Researcher: The surface this minibinder covers combines a helix and adjoining loop, rich in hydrophobic side chains, with a more polar stretch nearby. The target is a DUF2848 domain-containing protein from Acinetobacter.

Target sequence: MPSIQLNLISQNTVEINVERLIIAGWAGRNIEAIEEHIKELEELGVKRPNSVPCFYQVSTDLLTTENNIQVIEQNSSGEVECVLINSDYGLLIAIGSDHTDRKVESYNVAVSKQVCAKPLSSDAWLYSDVQNHWDDLIMRSYRIINGEKELYQQGSTQNLLNLPDLIQKLTHTQEFPKNHAMFCGTQAVLTQIAHGDEFTLELHDPILNRTLSHHYTVTTLDMVE

Starting binder: MRKYFFEYSQRYYEALAEFKKGLKEKGVPRSQAKEYMKEVLEVADTMTPEEFRKYLKEKVEKI

Structure prediction before any mutation:
């Protein structure tokens, strides 16, 4: 059974089974505004997306708490996302990166996500500890390039669908399936989408004054001709 | 060839929304805006999302 090791405050290190890995896209909270923009573009001849939000299923082998990933050339970049996991210990929250190949993205979005690892923090919170102030949480990422650190993403979780609504869109119920993990949407990039030598991810809880974090390095692989 | 797309990623749609806003600010009529959209969609799959956003900005500037 595929599994990862996570650290919980009340449980020390535990083994977490993950049998399905889901990536949510188009997860912004203002669905009416998103739908209006889609409709206006459709009237100009732009085909609408299949669904909003949308869900990609990718290999669980991509999920990693390690601090290094390997990618093809300099075509990929991170996307900070809250990660929901339904475990034997209840619903858990980690911070992760939906690392995505931006060149493959022009070919097929699902493939662009499958070709990159999905790093996440080894520390996790119980969702029950944060659910009542979910909208107060702050997501951040930093991109390190040539030794220089820049703030790459920052935004409140209130910009995204809350987890009950996202679960309902995925399952048409309020039950997130056991042994599933979901990346729950990302924040806008403050600079430009670009390769980084390293990325740092943060989920900050200003109410309980604590932060989940993960740092990973990016090793590039050359294409063989 | 799958040129006519199941979907572009959200990043491509965001770039197109910015493009539409730019065309409106330049006073481009709706029928002409449809022609601009057709033109840019023909090449969207040859560019990354960031390349496409830059291409669209340059195209608006030339109007």
């Amino acid at each position: 059974m595929p599994s990862i090791q996570l650290n919980l405050i009340s449980q020390n290190t535990v083994e977490i089974n993950v049998e399905r890995l889901i990536i949510a896209g188009w997860a912004g909270r203002n669905i009416e505004a998103i739908e209006e923009h889609i409709k206006e573009l459709e009237e100009l001849g732009v085909k609408r997306p299949n669904s909003v939000p949308c869900f990609y299923q990718v290999s669980t082998d991509l999920l990693t708490t390690e601090n290094n990933i390997q990618v093809i050339e300099q075509n990929s970049s991170g996307e900070v996302e809250c990660v929901l996991i339904n475990s034997d210990y209840g619903l858990l929250i980690a911070i992760g990166s939906d690392h995505t190949d931006r060149k493959v993205e022009s070919y097929n979005v699902a493939v662009s996500k499958q070709v990159c690892a999905k790093p996440l923090s080894s520390d996790a919170w119980l969702y029950s500890d944060v659910q009542n102030h979910w909208d107060d949480l702050i997501m951040r990422s930093y991109r390190i390039i040539n030794g220089e650190k820049e703030l790459y993403q920052q935004g409140s979780t209130q910009n995204l669908l809350n987890l009950p609504d996202l679960i309902q869109k995925l399952t048409h119920t309020q039950e997130f399936p056991k042994n599933h993990a979901m990346f729950c949407g990302t924040q806008a990039v403050l600079t430009q989408i670009a390769h980084g030598d390293e990325f740092t991810l943060e989920l900050h809880d200003p109410i309980l004054n604590r932060t989940l974090s993960h740092h990973y390095t990016v090793t590039t692989l050359d294409m063989v001709e | 060839m799958r040129k006519y797309f199941f979907e572009y990623s959200q990043r491509y749609y965001e770039a197109l929304a910015e493009f539409k806003k730019g065309l409106k600010e330049k006073g481009v009529p709706r029928s002409q805006a449809k022609e601009y959209m057709k033109e840019v969609l023909e090449v969207a799959d040859t560019m990354t999302p960031e390349e496409f956003r830059k291409y669209l900005k340059e195209k608006v500037e030339k109007i």

How do they fit together?

Modeller: Every structure and outcome here is computed, not measured. The binder's first helix lays Y13, L16 and K20 along the target's W26, L41, L44 and V46, while binder S9 and Y12 meet target E105. The later helices add contacts on either side.

Researcher: What does the first trial, K3Q + Q10E, do?

Modeller: Predicted binding is improved, and both mutations enter the running best. Binder position 3, in the opening loop, has no steady contact either way. E10, in the first helix, keeps glutamine's hydrogen bond to the backbone of target W26. Binder F6 gains a backbone hydrogen bond with target Y107, but neither mutation can be credited separately.

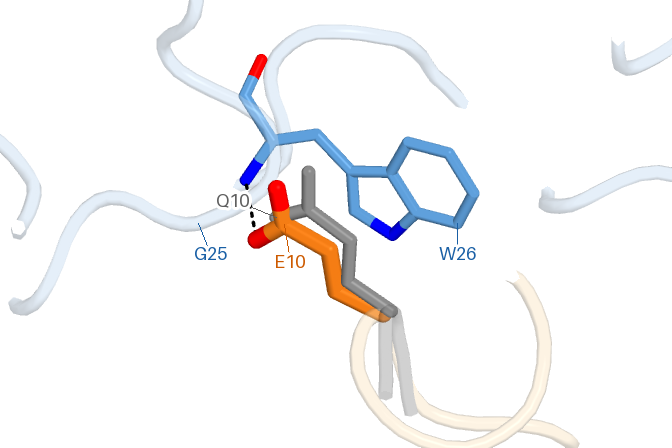
Q10E beside target G25 and W26, with the old side chain gray, the new one orange and target residues blue. The close-ups each come from a single predicted structure, whose polar contacts are dashed; the text goes by what most predictions agree on, which may be fewer bonds.

Researcher: And M37F, in the second helix?

Modeller: It is favored by the calculation and carried forward. Methionine touches target L44 and V46; phenylalanine also reaches target L41. The broad ring probably covers this hydrophobic patch more fully.

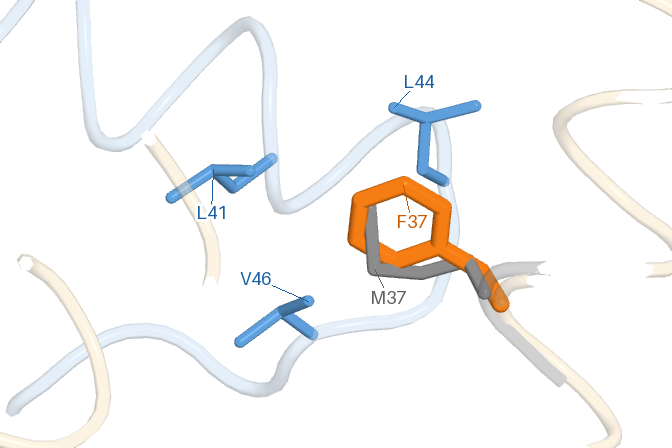
M37F with target L41, L44 and V46.

Researcher: How does K20R + F37T + P49A compare?

Modeller: It is inferior by the score. Arginine preserves the salt bridge to target E40, but the small, polar threonine loses target L41 and V46. In the third helix, alanine gives up proline's contact with target R102 and only grazes E105. Either loss could contribute.

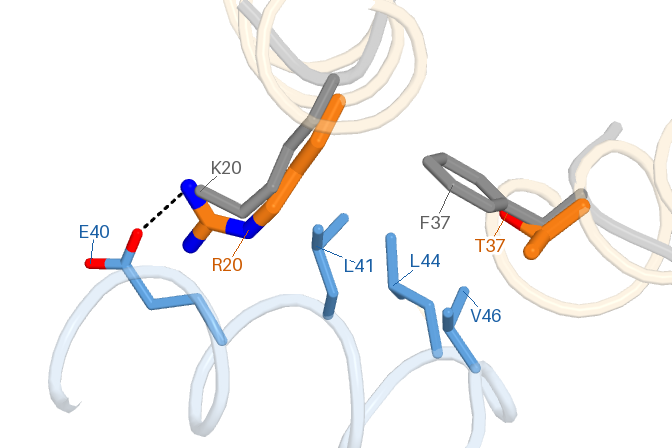
K20R and F37T with target E40, L41, L44 and V46.

Researcher: What about T48D, in the loop before the third helix?

Modeller: Predicted binding is essentially unchanged, so the running best stands. Threonine rests against target R102 and K103, whereas aspartate just brushes them and S106. Despite the neighboring positive charges, no salt bridge appears.

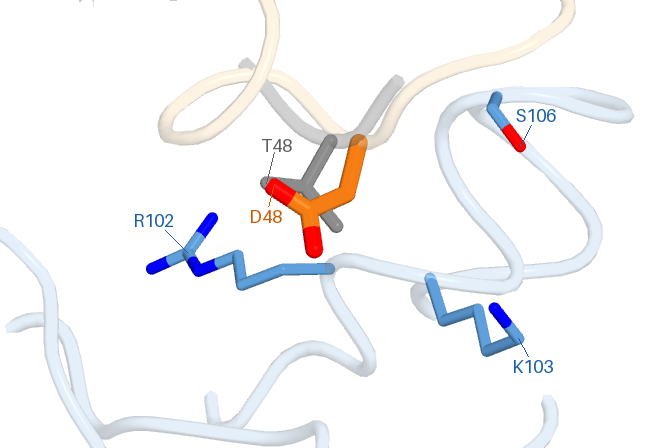
T48D with target R102, K103 and S106.

Researcher: What happens with F6L + E10L?

Modeller: The pair is predicted to be very damaging. Binder position 6 loses target S106 and the backbone bond with Y107, and binder F5 lets go of target Y107 and N108. L10 still touches target W26, but its side chain cannot hydrogen-bond. Both the loop and the helix seem less well anchored.

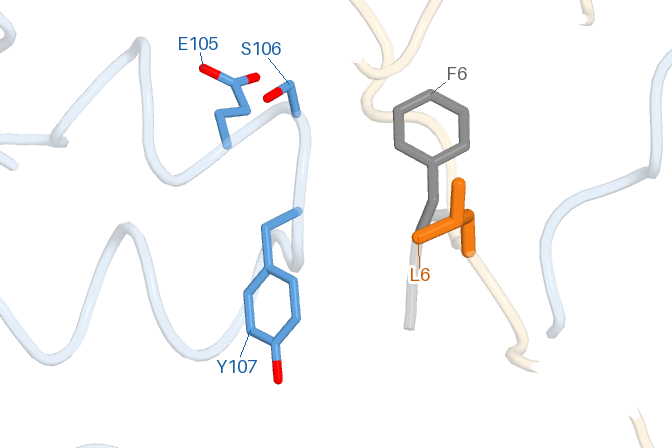
F6L with target E105, S106 and Y107.

Researcher: And K20L + F37I?

Modeller: That design is predicted to bind more weakly. L20 keeps its hydrophobic contacts but cannot form a salt bridge with target E40, though binder K24 takes over that role. I37 reaches only target L44, suggesting that hydrophobicity may not replace the ring's reach.

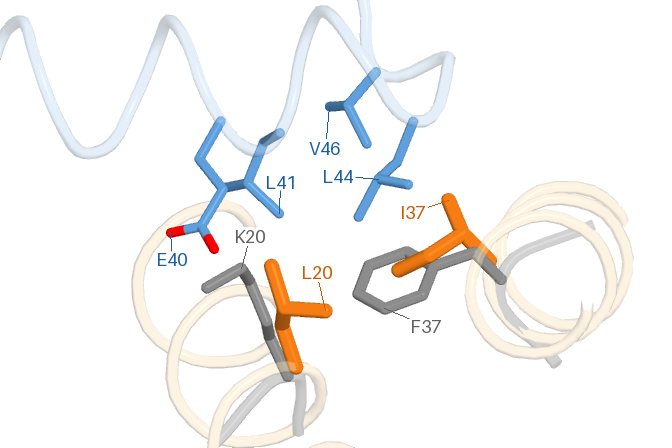
K20L and F37I with target E40, L41, L44 and V46.

Researcher: How does E10D + Y13K + P49Q fare?

Modeller: It is strongly disfavored by the calculation, which cannot place the binder reliably. In the running best, Y13 sits among target W26, I38, L41, V46 and P49. A charged lysine plausibly suits that pocket poorly, but shortening binder E10 and replacing binder P49 may also matter.

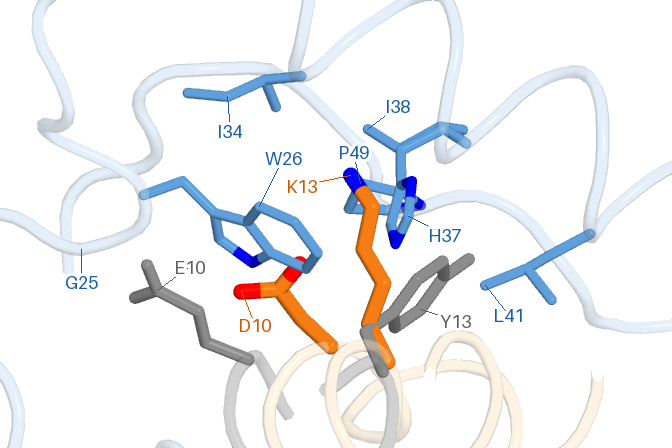
Y13K and E10D, laid onto the earlier design's pose, near target W26, I38, L41 and P49.

Researcher: What of F5L + F6A + D45Y?

Modeller: Predicted binding is reduced. With both rings gone, binder positions 5 and 6 lose their hold on target S106, Y107 and N108. Y45, in the second helix, makes a backbone hydrogen bond to target S106, which aspartate only skims, but this apparently does not compensate.

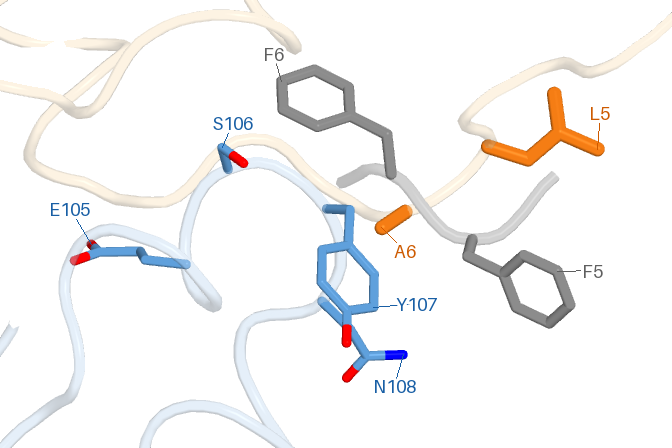
F6A and F5L with target E105, S106, Y107 and N108.

Researcher: And F5Y + S9L + P49K?

Modeller: It is far inferior by the score, with no dependable binding arrangement. Binder S9 normally hydrogen-bonds to target E105 beside V109, and leucine is bulkier and lacks the hydroxyl. Lysine at 49 could bring a positive charge near target R102. These are possible causes, and F5Y cannot be excluded.

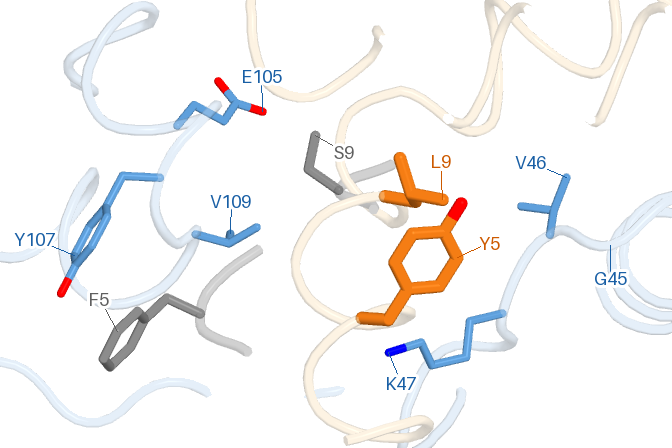
S9L and F5Y, laid onto the earlier design's pose, near target V46, K47, E105, Y107 and V109.

Researcher: What does E7K + Y12Q give?

Modeller: The calculation disfavors it. K7 turns a marginal loop contact into a hydrogen bond with target N50. Q12, in the first helix, bonds to the backbone of target S106 but loses tyrosine's contact with E105, and binder F5 detaches. The new hydrogen bonds seem not to repay the lost packing.

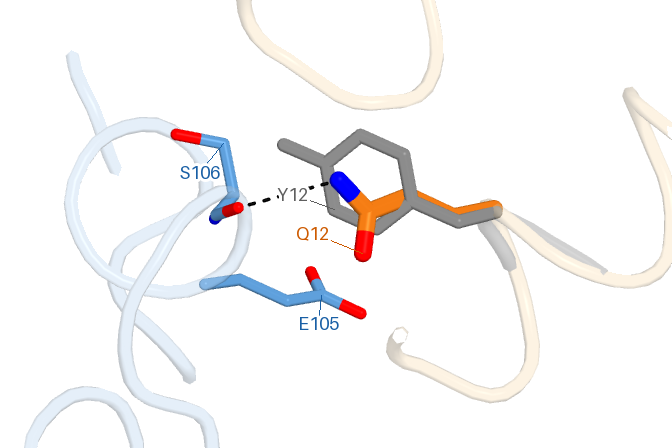
Y12Q with target E105 and S106.

Researcher: How about F6Y + E10P + E50K?

Modeller: Predicted binding is sharply reduced. Y6 loses target S106 and Y107, and binder F5 comes away too. Proline stays against target W26 without the hydrogen bond, and may disturb the first helix. K50 gains a hydrogen bond to target Q192, apparently too little to offset this.

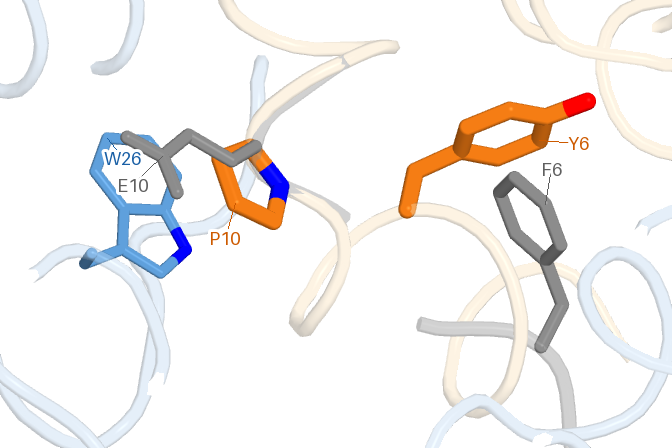
F6Y and E10P near target W26, with the old binder laid onto the new pose.

Researcher: And R11E + F37I + D45R?

Modeller: This variant is predicted to bind much more weakly. In the first helix, R11's salt bridge with target E79 gives way to two neighboring negative charges, which probably repel. I37 again loses target L41 and V46. R45 makes a backbone bond to target S106, while the binder's opening loop loses its bonds to target Y107 and N108.

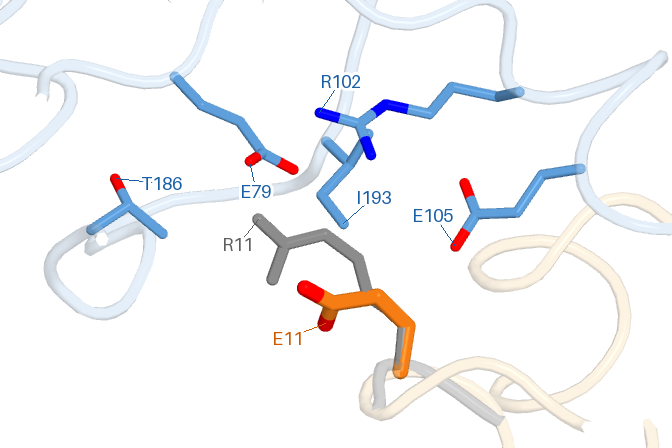
R11E with target E79, R102, E105, T186 and I193.

Researcher: What comes of Y13F + R30K + E50N?

Modeller: It is superior by the score and becomes the running best. F13 keeps the hydrophobic pocket contacts while giving up tyrosine's hydrogen bonds to the backbone of target K47 and R48. K30, in the second helix, loses arginine's salt bridge with target E43. Binder N50 hydrogen-bonds to the backbone of target I193, where glutamate has only a glancing contact. That bond may help, but the three mutations share the result.

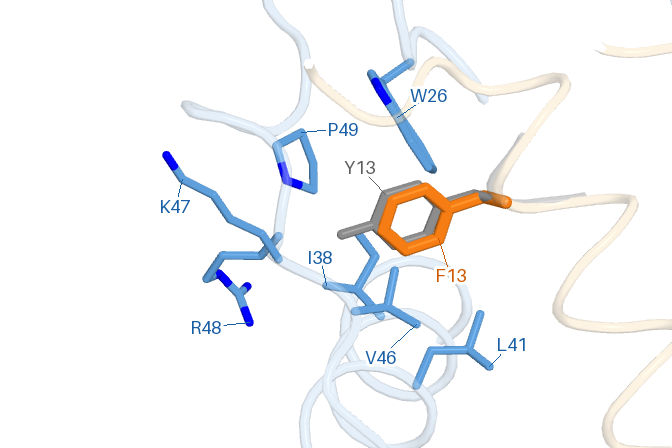
Y13F with target W26, I38, L41, V46, K47, R48 and P49.

Researcher: What about E7D?

Modeller: Predicted binding is reduced. Glutamate lightly touches target N50, Y56, N108 and V109, while the shorter aspartate settles against target K47. These contacts do not clearly explain the decline.

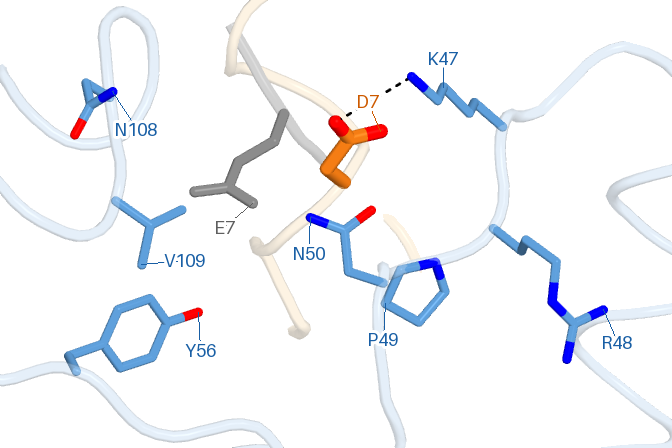
E7D with target K47, N50, Y56, N108 and V109.

Researcher: And F13I?

Modeller: It is predicted to be severely damaging. Isoleucine retains target W26 but loses I38, L41, V46 and P49. With only one mutation involved, this is good evidence that the pocket suits a broad aromatic ring better than a short, branched side chain.

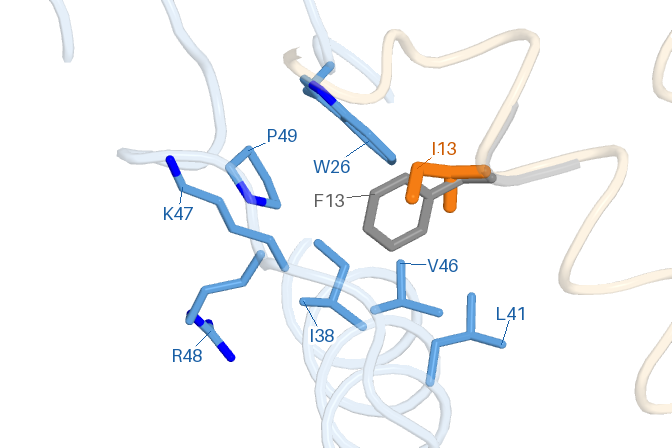
F13I with target W26, I38, L41, V46 and P49.

Researcher: How does K34H do?

Modeller: It is predicted to be tolerated, with no clear gain, and is not kept. Lysine, in the second helix, skims target E43 and L44; histidine lies more firmly against L44. That contact appears peripheral.

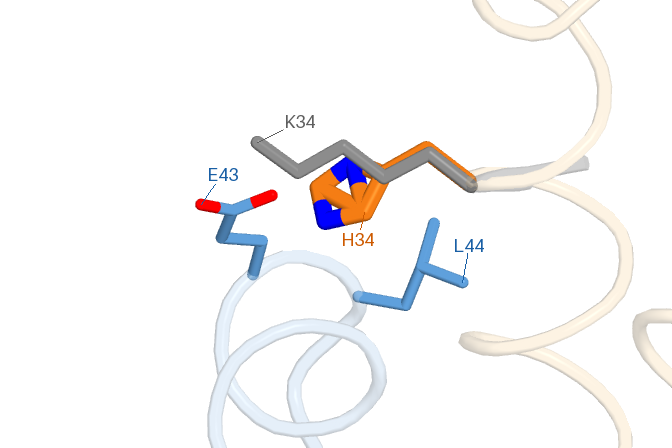
K34H with target E43 and L44.

Researcher: What does Y4F do?

Modeller: It is disfavored by the calculation. Neither residue steadily touches the target, yet binder F6 loses its backbone bond with target Y107. The hydroxyl may help shape the opening loop, though that is only an inference.

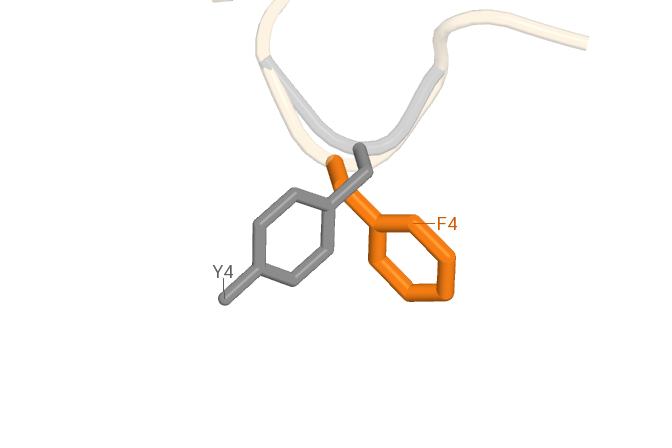
Y4F, with no target residue close enough to be drawn.

Researcher: And Y4F + Y8L?

Modeller: The pair is inferior by the score. Binder Y8 lies against target V46 and K47, whereas leucine only brushes V46 and V109. The loop's bonds to target Y107 and N108 also vanish. Since Y4F alone is already disfavored, Y8L's share is uncertain.

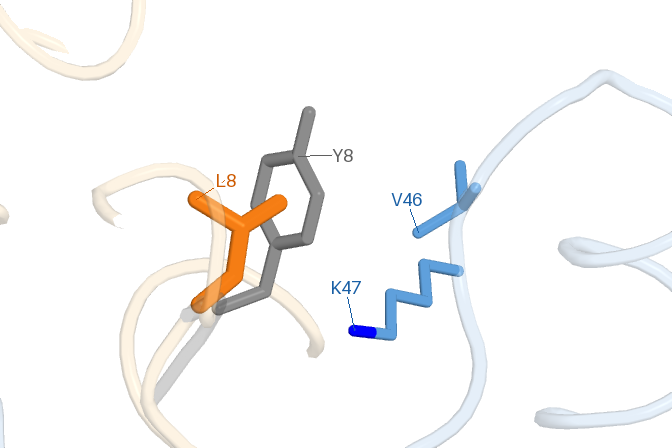
Y8L with target V46 and K47.

Researcher: Which design is best overall?

Modeller: The one carrying K3Q + Q10E + Y13F + R30K + M37F + E50N. Its predicted binding is greatly improved over the start, and its interface is modelled with confidence.

Final binder: MRQYFFEYSERYFEALAEFKKGLKEKGVPKSQAKEYFKEVLEVADTMTPNEFRKYLKEKVEKI

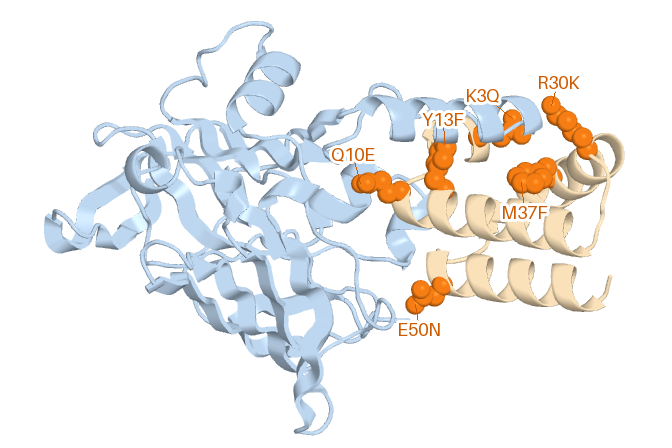
The final complex, with the target pale blue, the binder pale orange and side chains that differ from the start as orange spheres.

Researcher: What does this target want from a binder?

Modeller: The predictions favor aromatic rings at binder positions 13 and 37, the first filling the pocket around target W26, I38 and P49, the second covering target L41, L44 and V46. These positions have the clearest single-mutation support. They also favor an opening loop that holds F5 and F6 against target S106 to N108, with Y4 and E7 retained.

With less certainty, the favored binder has a small hydrogen-bonding serine at 9 for target E105, glutamate at 10 for the W26 backbone, and asparagine at 50 for the I193 backbone. It keeps Y12 and P49 against target E105, and a positive residue at 20 facing target E40. Binder positions 34 and 48 accept the substitutions tried. The calculations argue against smaller side chains at 13 or 37, a negative charge at 11 near target E79, and changes that pull the opening loop off the target, even when they add a hydrogen bond elsewhere.